User: The target is a CdiI immunity protein domain-containing protein, with this sequence: MLSHPLSSHIPFDASLNYFVGTFDIYDQEESKEFELSKYNPNNSEDREKLIIKYCLDPDEQLSYRHRYTLMKTLKHSLDSKDFNFHAFFEDNHDEYTSMAWNEDEIEDPRDFFEEIYRLASDKWKDDLDKASQEDPSSW

The starting design is a 73-residue minibinder: LLDEETEEAILGVLREYRRQRARGADPAVLYELKDRAVRIAKRRLRERIGDGDPFYFQAIFRRVLAEVNALER

In silico complex, binder last:
């Protein structure tokens, strides 16, 4: 099982929150909302810009194995027609998160994650190819 | 996880929380006070470790939140 890239004592939880967690503006509402309000997340060009800038490991903290594991989780979710992608844009009062765009404001959240998958498959192509030659059970 | 100054600031808010709870205040009032304490904790954590890796930040924040919840008692 992979550990978190920044701590060998924390398991890597390959949650789809990894892709959209940067849209959590809790206690940064004024600054982040100003920055993010420049984008319309329902416009296809802006959606792509948001994904490239904020959703695809912009600080390059993930190894090729971590990226592969995230992509496997994402693909599994996309292959399920009943998977609830709206949930990843909901505020979570118990964890004190507040999303820049709530589930009511994101049109077609499944498409948002489809676009994440398409763009990540391109950006991380070499890393994903490298990981695909390995057995994840050995990780 | 929390430094002494941050913990004291949080405790200041939680003293008001406890006072309002003892007076039977509305759950919305109690939530607003708790939210204020949590914002102090989250802001300090962000200052300490940054939030450039949202997965790492959230993992540590869950531990910090557990400490705040313990102080709420």
């Amino acid at each position: 099982m992979l550990s978190h890239p920044l701590s060998s004592h924390i398991p890597f939880d390959a949650s789809l929150n990894y892709f959209v967690g940067t849209f959590d503006i809790y206690d940064q509402e004024e600054s982040k909302e100003f920055e993010l309000s420049k984008y319309n997340p329902n416009n296809s060009e802006d959606r792509e810009k948001l994904i490239i800038k904020y959703c695809l490991d912009p600080d390059e903290q993930l190894s090729y194995r971590h990226r592969y594991t995230l992509m496997k989780t994402l693909k599994h979710s996309l292959d399920s027609k009943d998977f609830n992608f709206h949930a990843f844009f909901e505020d979570n009062h118990d964890e004190y998160t507040s999303m820049a765009w709530n589930e009511d404001e994101i049109e077609d959240p499944r498409d948002f994650f489809e676009e994440i998958y398409r763009l990540a498959s391109d950006k991380w192509k070499d890393d994903l190819d490298k990981a695909s030659q390995e057995d994840p059970s050995s990780w | 996880l929390l430094d002494e100054e941050t913990e004291e600031a949080i405790l200041g808010v939680l003293r008001e929380y406890r006072r309002q709870r003892a007076r039977g205040a509305d759950p919305a009032v109690l939530y607003e006070l708790k939210d204020r304490a949590v914002r102090i904790a989250k802001r300090r954590l962000r200052e300490r470790i940054g939030d450039g890796d949202p997965f790492y930040f959230q993992a540590i924040f869950r531990r910090v939140l557990a400490e705040v919840n313990a102080l709420e008692r």

Where does it sit?

Model: Binder helix 2 lies against the target's Y26 and the acidic D24, D27 and E29. Helix 3 and the loop before it meet target H4, L6, I10 and Y18, and both helices touch target Y96. Structures and outcomes alike are computed, not measured, with each effect coming from a comparison of modelled interfaces. Mutations are in the binder, and each mutant is compared with the reference, the best design so far.

User: What does R43Q+Y56F do?

Model: It underperforms in silico, so the start remains the reference. R43 forms a salt bridge with target D27, and Y56 rests on target H4, L6 and I10. The mutant removes a charge and a hydroxyl and cannot be placed reliably, leaving the cause open.

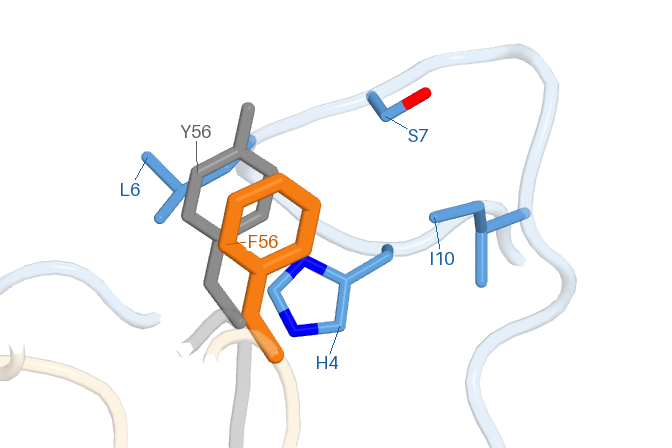
Y56F near target H4, L6 and I10, with the old side chain gray, the new one orange and target residues blue. Only one of the repeated predictions is pictured each time, with dashes for its possible hydrogen bonds; only those that persist from model to model count as bonds in the text.

User: And F55P+A59M?

Model: This pair is predicted to be strongly beneficial and becomes the reference. On helix 3, position 55 trades target H4 and D13 for N17 while keeping Y18, and M59 settles against target I10, which alanine only grazes. Proline suits a helix's first turn and methionine adds hydrophobic reach, so either could contribute.

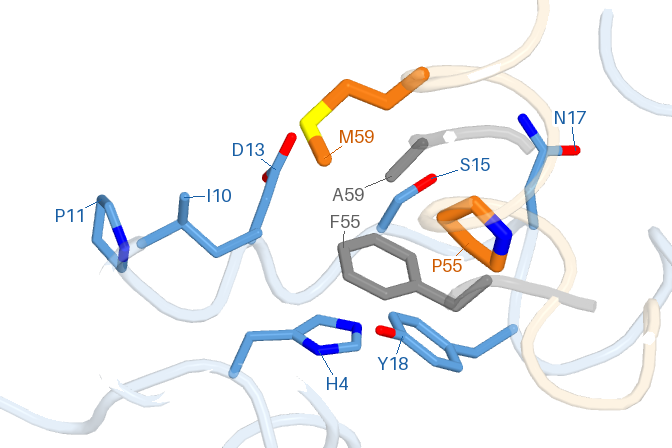
F55P+A59M among target H4, I10, D13, N17 and Y18.

User: What about Y17F+A25S?

Model: It is predicted to be neutral, and the reference stays. Neither position, in helix 1 and the following loop, touches the target consistently before or after, which probably explains the tolerance.

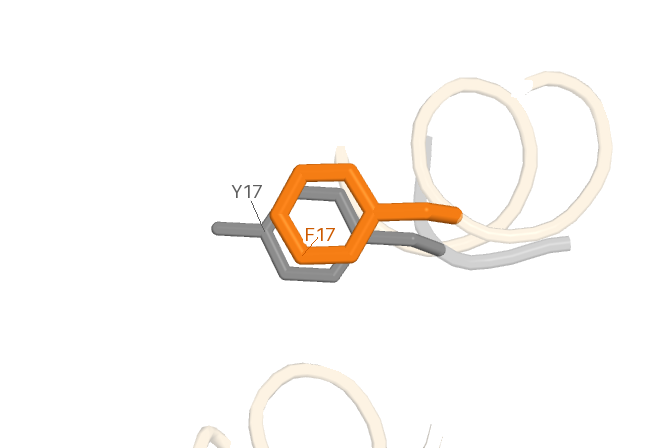
Y17F, with no target residue close enough to draw.

User: How does Y31Q+G52V fare?

Model: It is computed to be highly unfavorable. Glutamine only brushes target Y96, where Y31 provides aromatic packing. V52 gains loop contact with target D59 and Q61, but binder D35 loses its hold on target Y26. Losses along helix 2 may outweigh the gain.

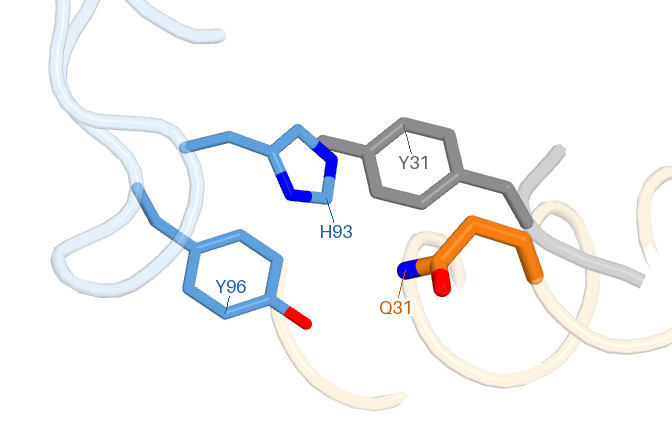
Y31Q beside target H93 and Y96.

User: Next, K34Y+V38W?

Model: The mutant underperforms badly in silico, with no dependable placement. K34 hardly reaches target Y96, while V38 fits between target Y26 and Y96. Two large rings may crowd that space.

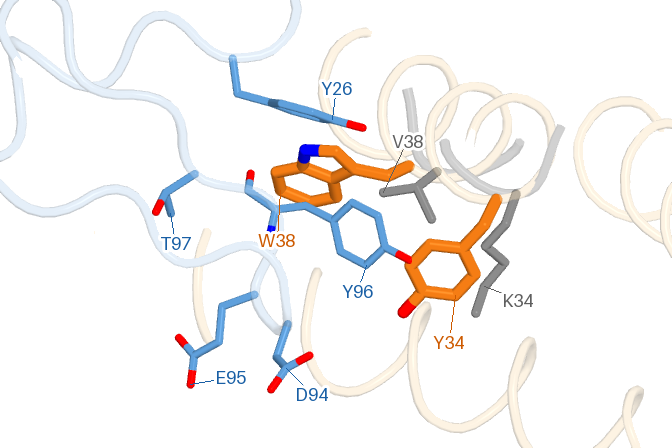
K34Y+V38W laid onto the reference pose, near target Y26 and Y96.

User: And R39L+K42M?

Model: The prediction is strongly deleterious. R39 forms salt bridges with target D27 and E29, while K42 pairs with target D24 and hydrogen-bonds to the Y96 backbone. Leucine and methionine retain some packing but none of these bonds, suggesting that this acidic patch needs positive partners.

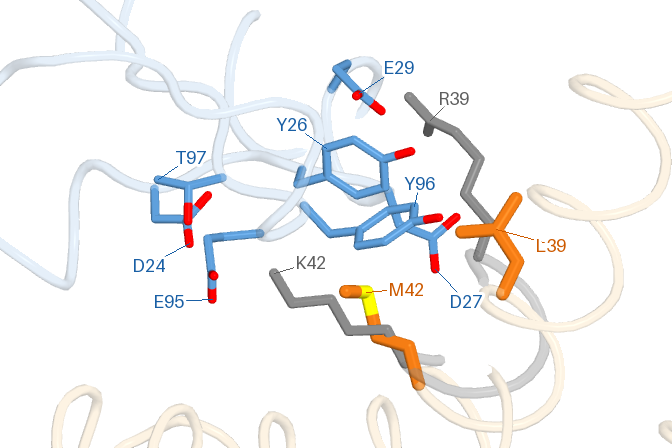
R39L+K42M facing target D24, Y26, D27, E29 and Y96.

User: What happens with D35A+P54H?

Model: It is computed to be very unfavorable. Alanine gives up D35's hydrogen bonds to target Y26 and touches Y96 instead, and binder V38 also loses Y26. H54 adds a hydrogen bond to target D24, apparently too little compensation.

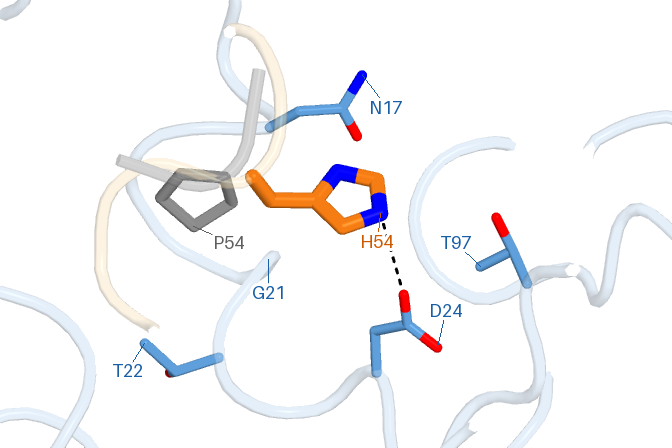
P54H near target G21, T22 and D24.

User: How about P54L+Y56F?

Model: This one underperforms in silico. L54 extends contact from target G21 to T22, and F56 keeps target H4 and L6. However, hydrogen bonds vanish from binder R46 to target Y26 and from binder Q58 to target E95. Replacing proline may shift the start of helix 3, though Y56F could also contribute.

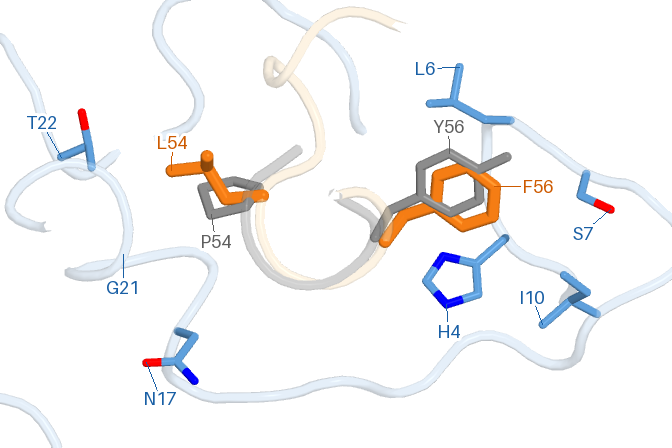
P54L+Y56F with target H4, L6, G21 and T22.

User: And D53N+M59F?

Model: The pair is predicted to be markedly deleterious. In the loop, D53 hydrogen-bonds to target H4 and Y18, whereas asparagine bonds to target Q61. F59 still touches target I10. The lost carboxylate may matter, but so may the stiffer ring.

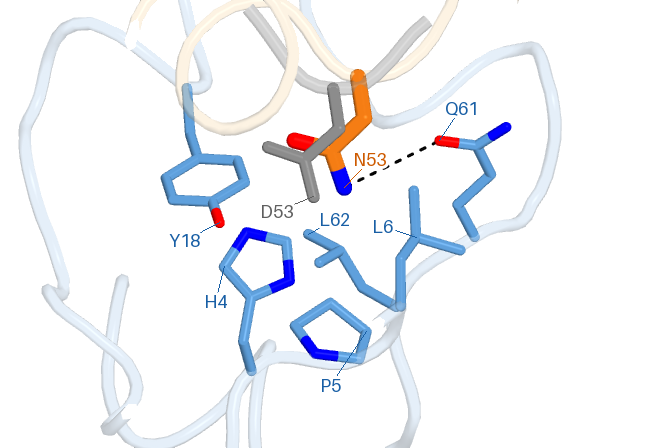
D53N among target H4, L6, Y18 and Q61.

User: What of D35E+R39Y?

Model: It is computed to be unfavorable. The longer glutamate loses D35's hydrogen bonds to target Y26. Y39 still lies against target Y26 and D27 and hydrogen-bonds to E29, but cannot form salt bridges. Both reach and charge seem relevant here.

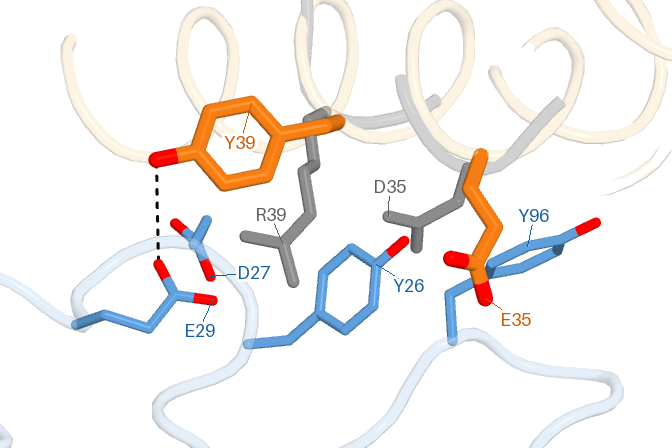
D35E+R39Y beside target Y26, D27, E29 and Y96.

User: Next, V38W+G52N?

Model: It underperforms severely in silico and finds no trustworthy pose. G52 only skims target D59 and Q61, whereas V38 nestles against target Y26 and Y96. Both mutants carrying W38 lose their placement, which suggests crowding, although neither isolates it.

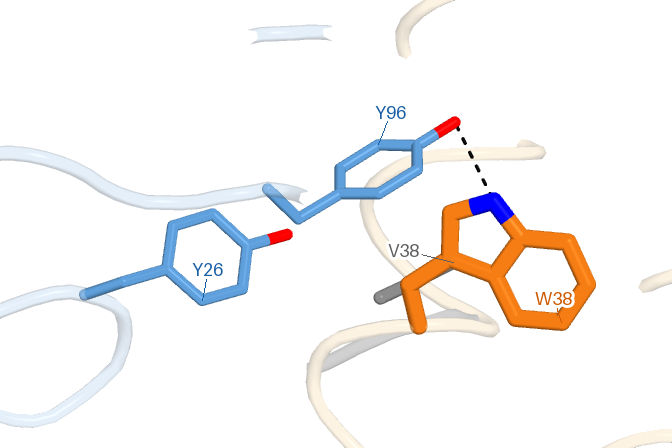
V38W with target Y26 and Y96.

User: And K34E+R46D?

Model: A strongly deleterious effect is predicted, and the position on the target becomes uncertain. R46 pairs with target D27 and hydrogen-bonds to the Y26 backbone, while K34 is peripheral. Two charge reversals plausibly repel this acidic surface.

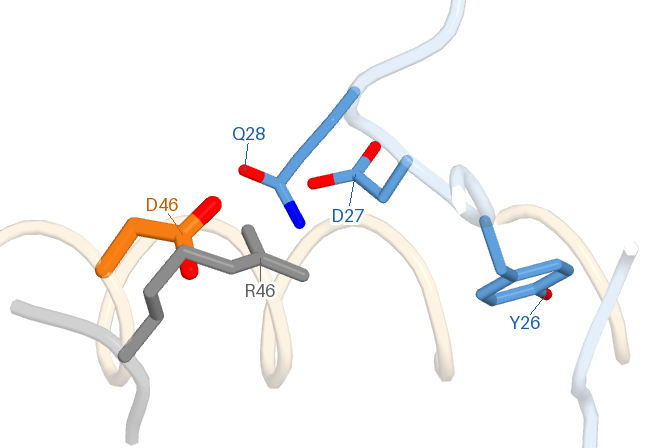
R46D laid onto the reference pose, near target Y26, D27 and Q28.

User: How does R46K+Y56W do?

Model: It is computed to be highly unfavorable, again without a reliable pose. Lysine keeps the charge but may not reproduce arginine's bonds to target Y26 and D27. Alternatively, tryptophan may be too large where Y56 meets target H4 and L6.

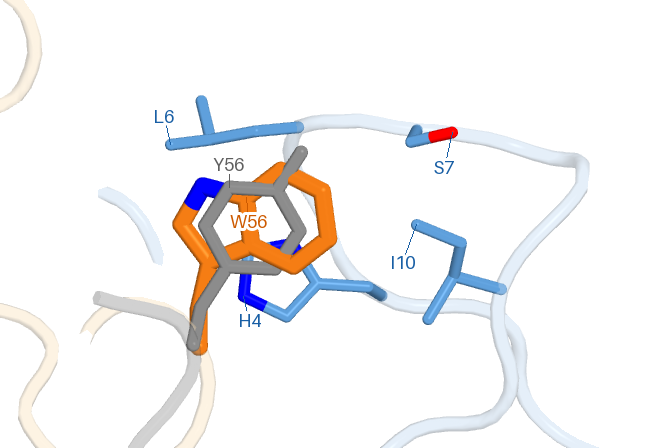
Y56W near target H4, L6 and I10.

User: What about K34N+D51N?

Model: The mutant underperforms by a wide margin in silico. N34 gains a hydrogen bond to target Y96, but binder Y31 loses that ring, and N51 drops the loop's hydrogen bond to target Q28. These modest changes do not clearly explain so large an effect.

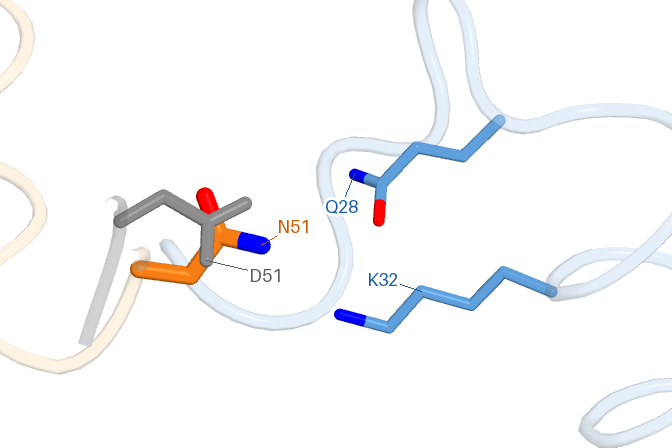
D51N near target Q28 and K32.

User: And K34I+R43H?

Model: It is predicted to be very deleterious. I34, like lysine, scarcely meets target Y96. The shorter, mostly uncharged H43 loses the salt bridge to target D27, and binder Y31, D35 and V38 lose packing on the target's tyrosines, suggesting a looser helix 2.

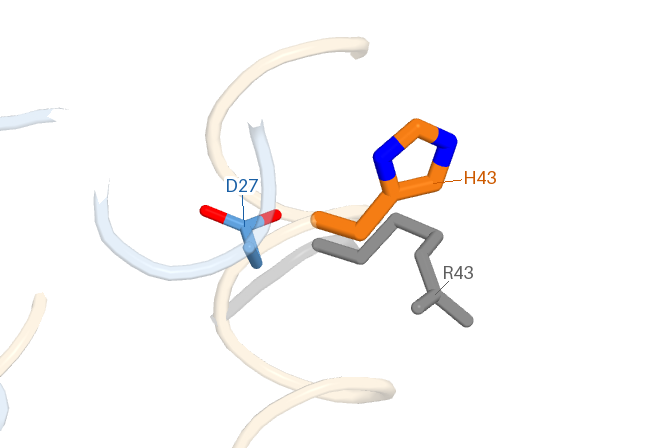
R43H beside target D27.

User: What does P55V+R73Q do?

Model: It outperforms the reference in silico and replaces it. V55 keeps target N17 and Y18 and adds D13 and S15, while binder P54 also gains Y18. Position 73, at the C-terminus, makes no lasting contact either way, so valine's fuller fit is the likelier explanation.

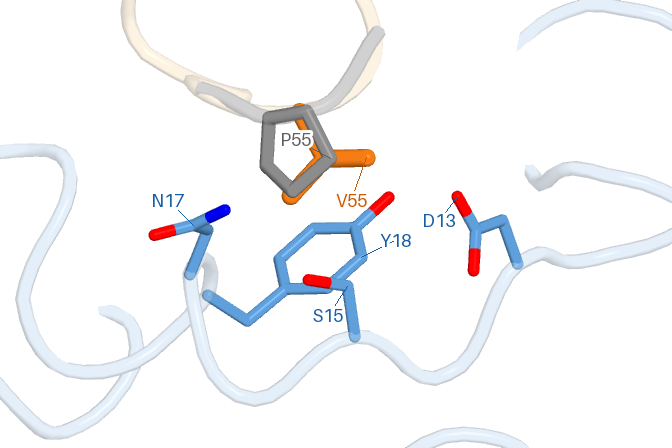
P55V against target D13, S15, N17 and Y18.

User: How about R43G+R62Y?

Model: This is computed to be strongly unfavorable. The salt bridges from R43 to target D27 and from R62 to target E95 both give way to hydrogen bonds, and binder R39 loses its bridge to D27. Neutral contacts seem poor substitutes, and glycine may also weaken helix 2.

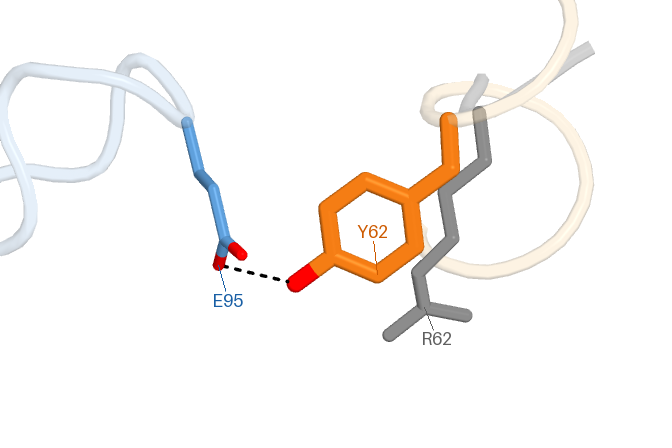
R62Y beside target E95.

User: And V55Q+Q58R?

Model: It underperforms greatly in silico, so the reference stays. Q55 hydrogen-bonds to target D13 and N17 but leaves Y18. R58 swaps a hydrogen bond to the target's E95 backbone for a salt bridge, and binder D53 loses its bond to target Y18. The new polar pairs apparently cannot replace the close fit.

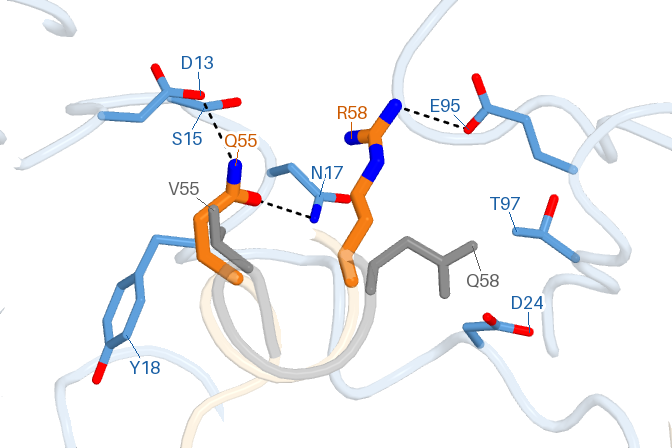
V55Q+Q58R with target D13, S15, N17, Y18 and E95.

User: Which design comes out best overall?

Model: The one carrying F55V+A59M+R73Q, which far outperforms the start in silico and has a confidently modelled interface: LLDEETEEAILGVLREYRRQRARGADPAVLYELKDRAVRIAKRRLRERIGDGDPVYFQMIFRRVLAEVNALEQ

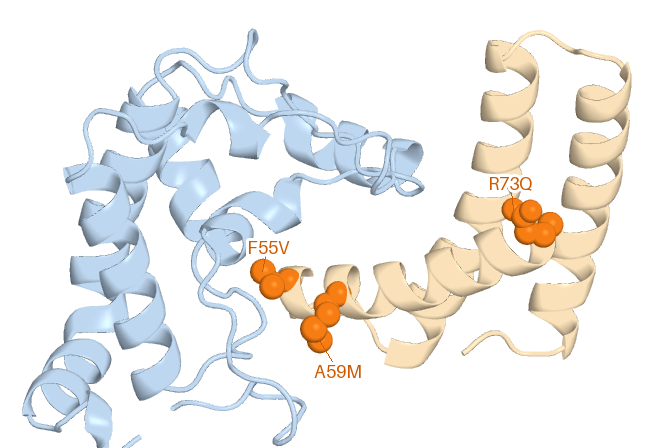
The final complex, with the target pale blue, the binder pale orange and side chains that differ from the start as orange spheres.

User: So what does this target want from a binder?

Model: The predictions favor positive side chains facing its acids: binder R39, R43 and R46 around target D27, K42 at D24, and R62 at E95. They favor a short acid at binder 35 and a compact valine at 38 against target Y26, with binder Y31, F61 and L65 covering target Y96. Around target Y18, they favor binder D53, P54 and a small nonpolar residue at 55. Binder Y56 covers target H4 and L6, M59 reaches I10, and Q58 bonds to the E95 backbone.

They disfavor removing or reversing the positive charges, putting tryptophan at 38, and trading snug packing for extra polar bonds. Because the mutations come in pairs, these single-position preferences remain inferences.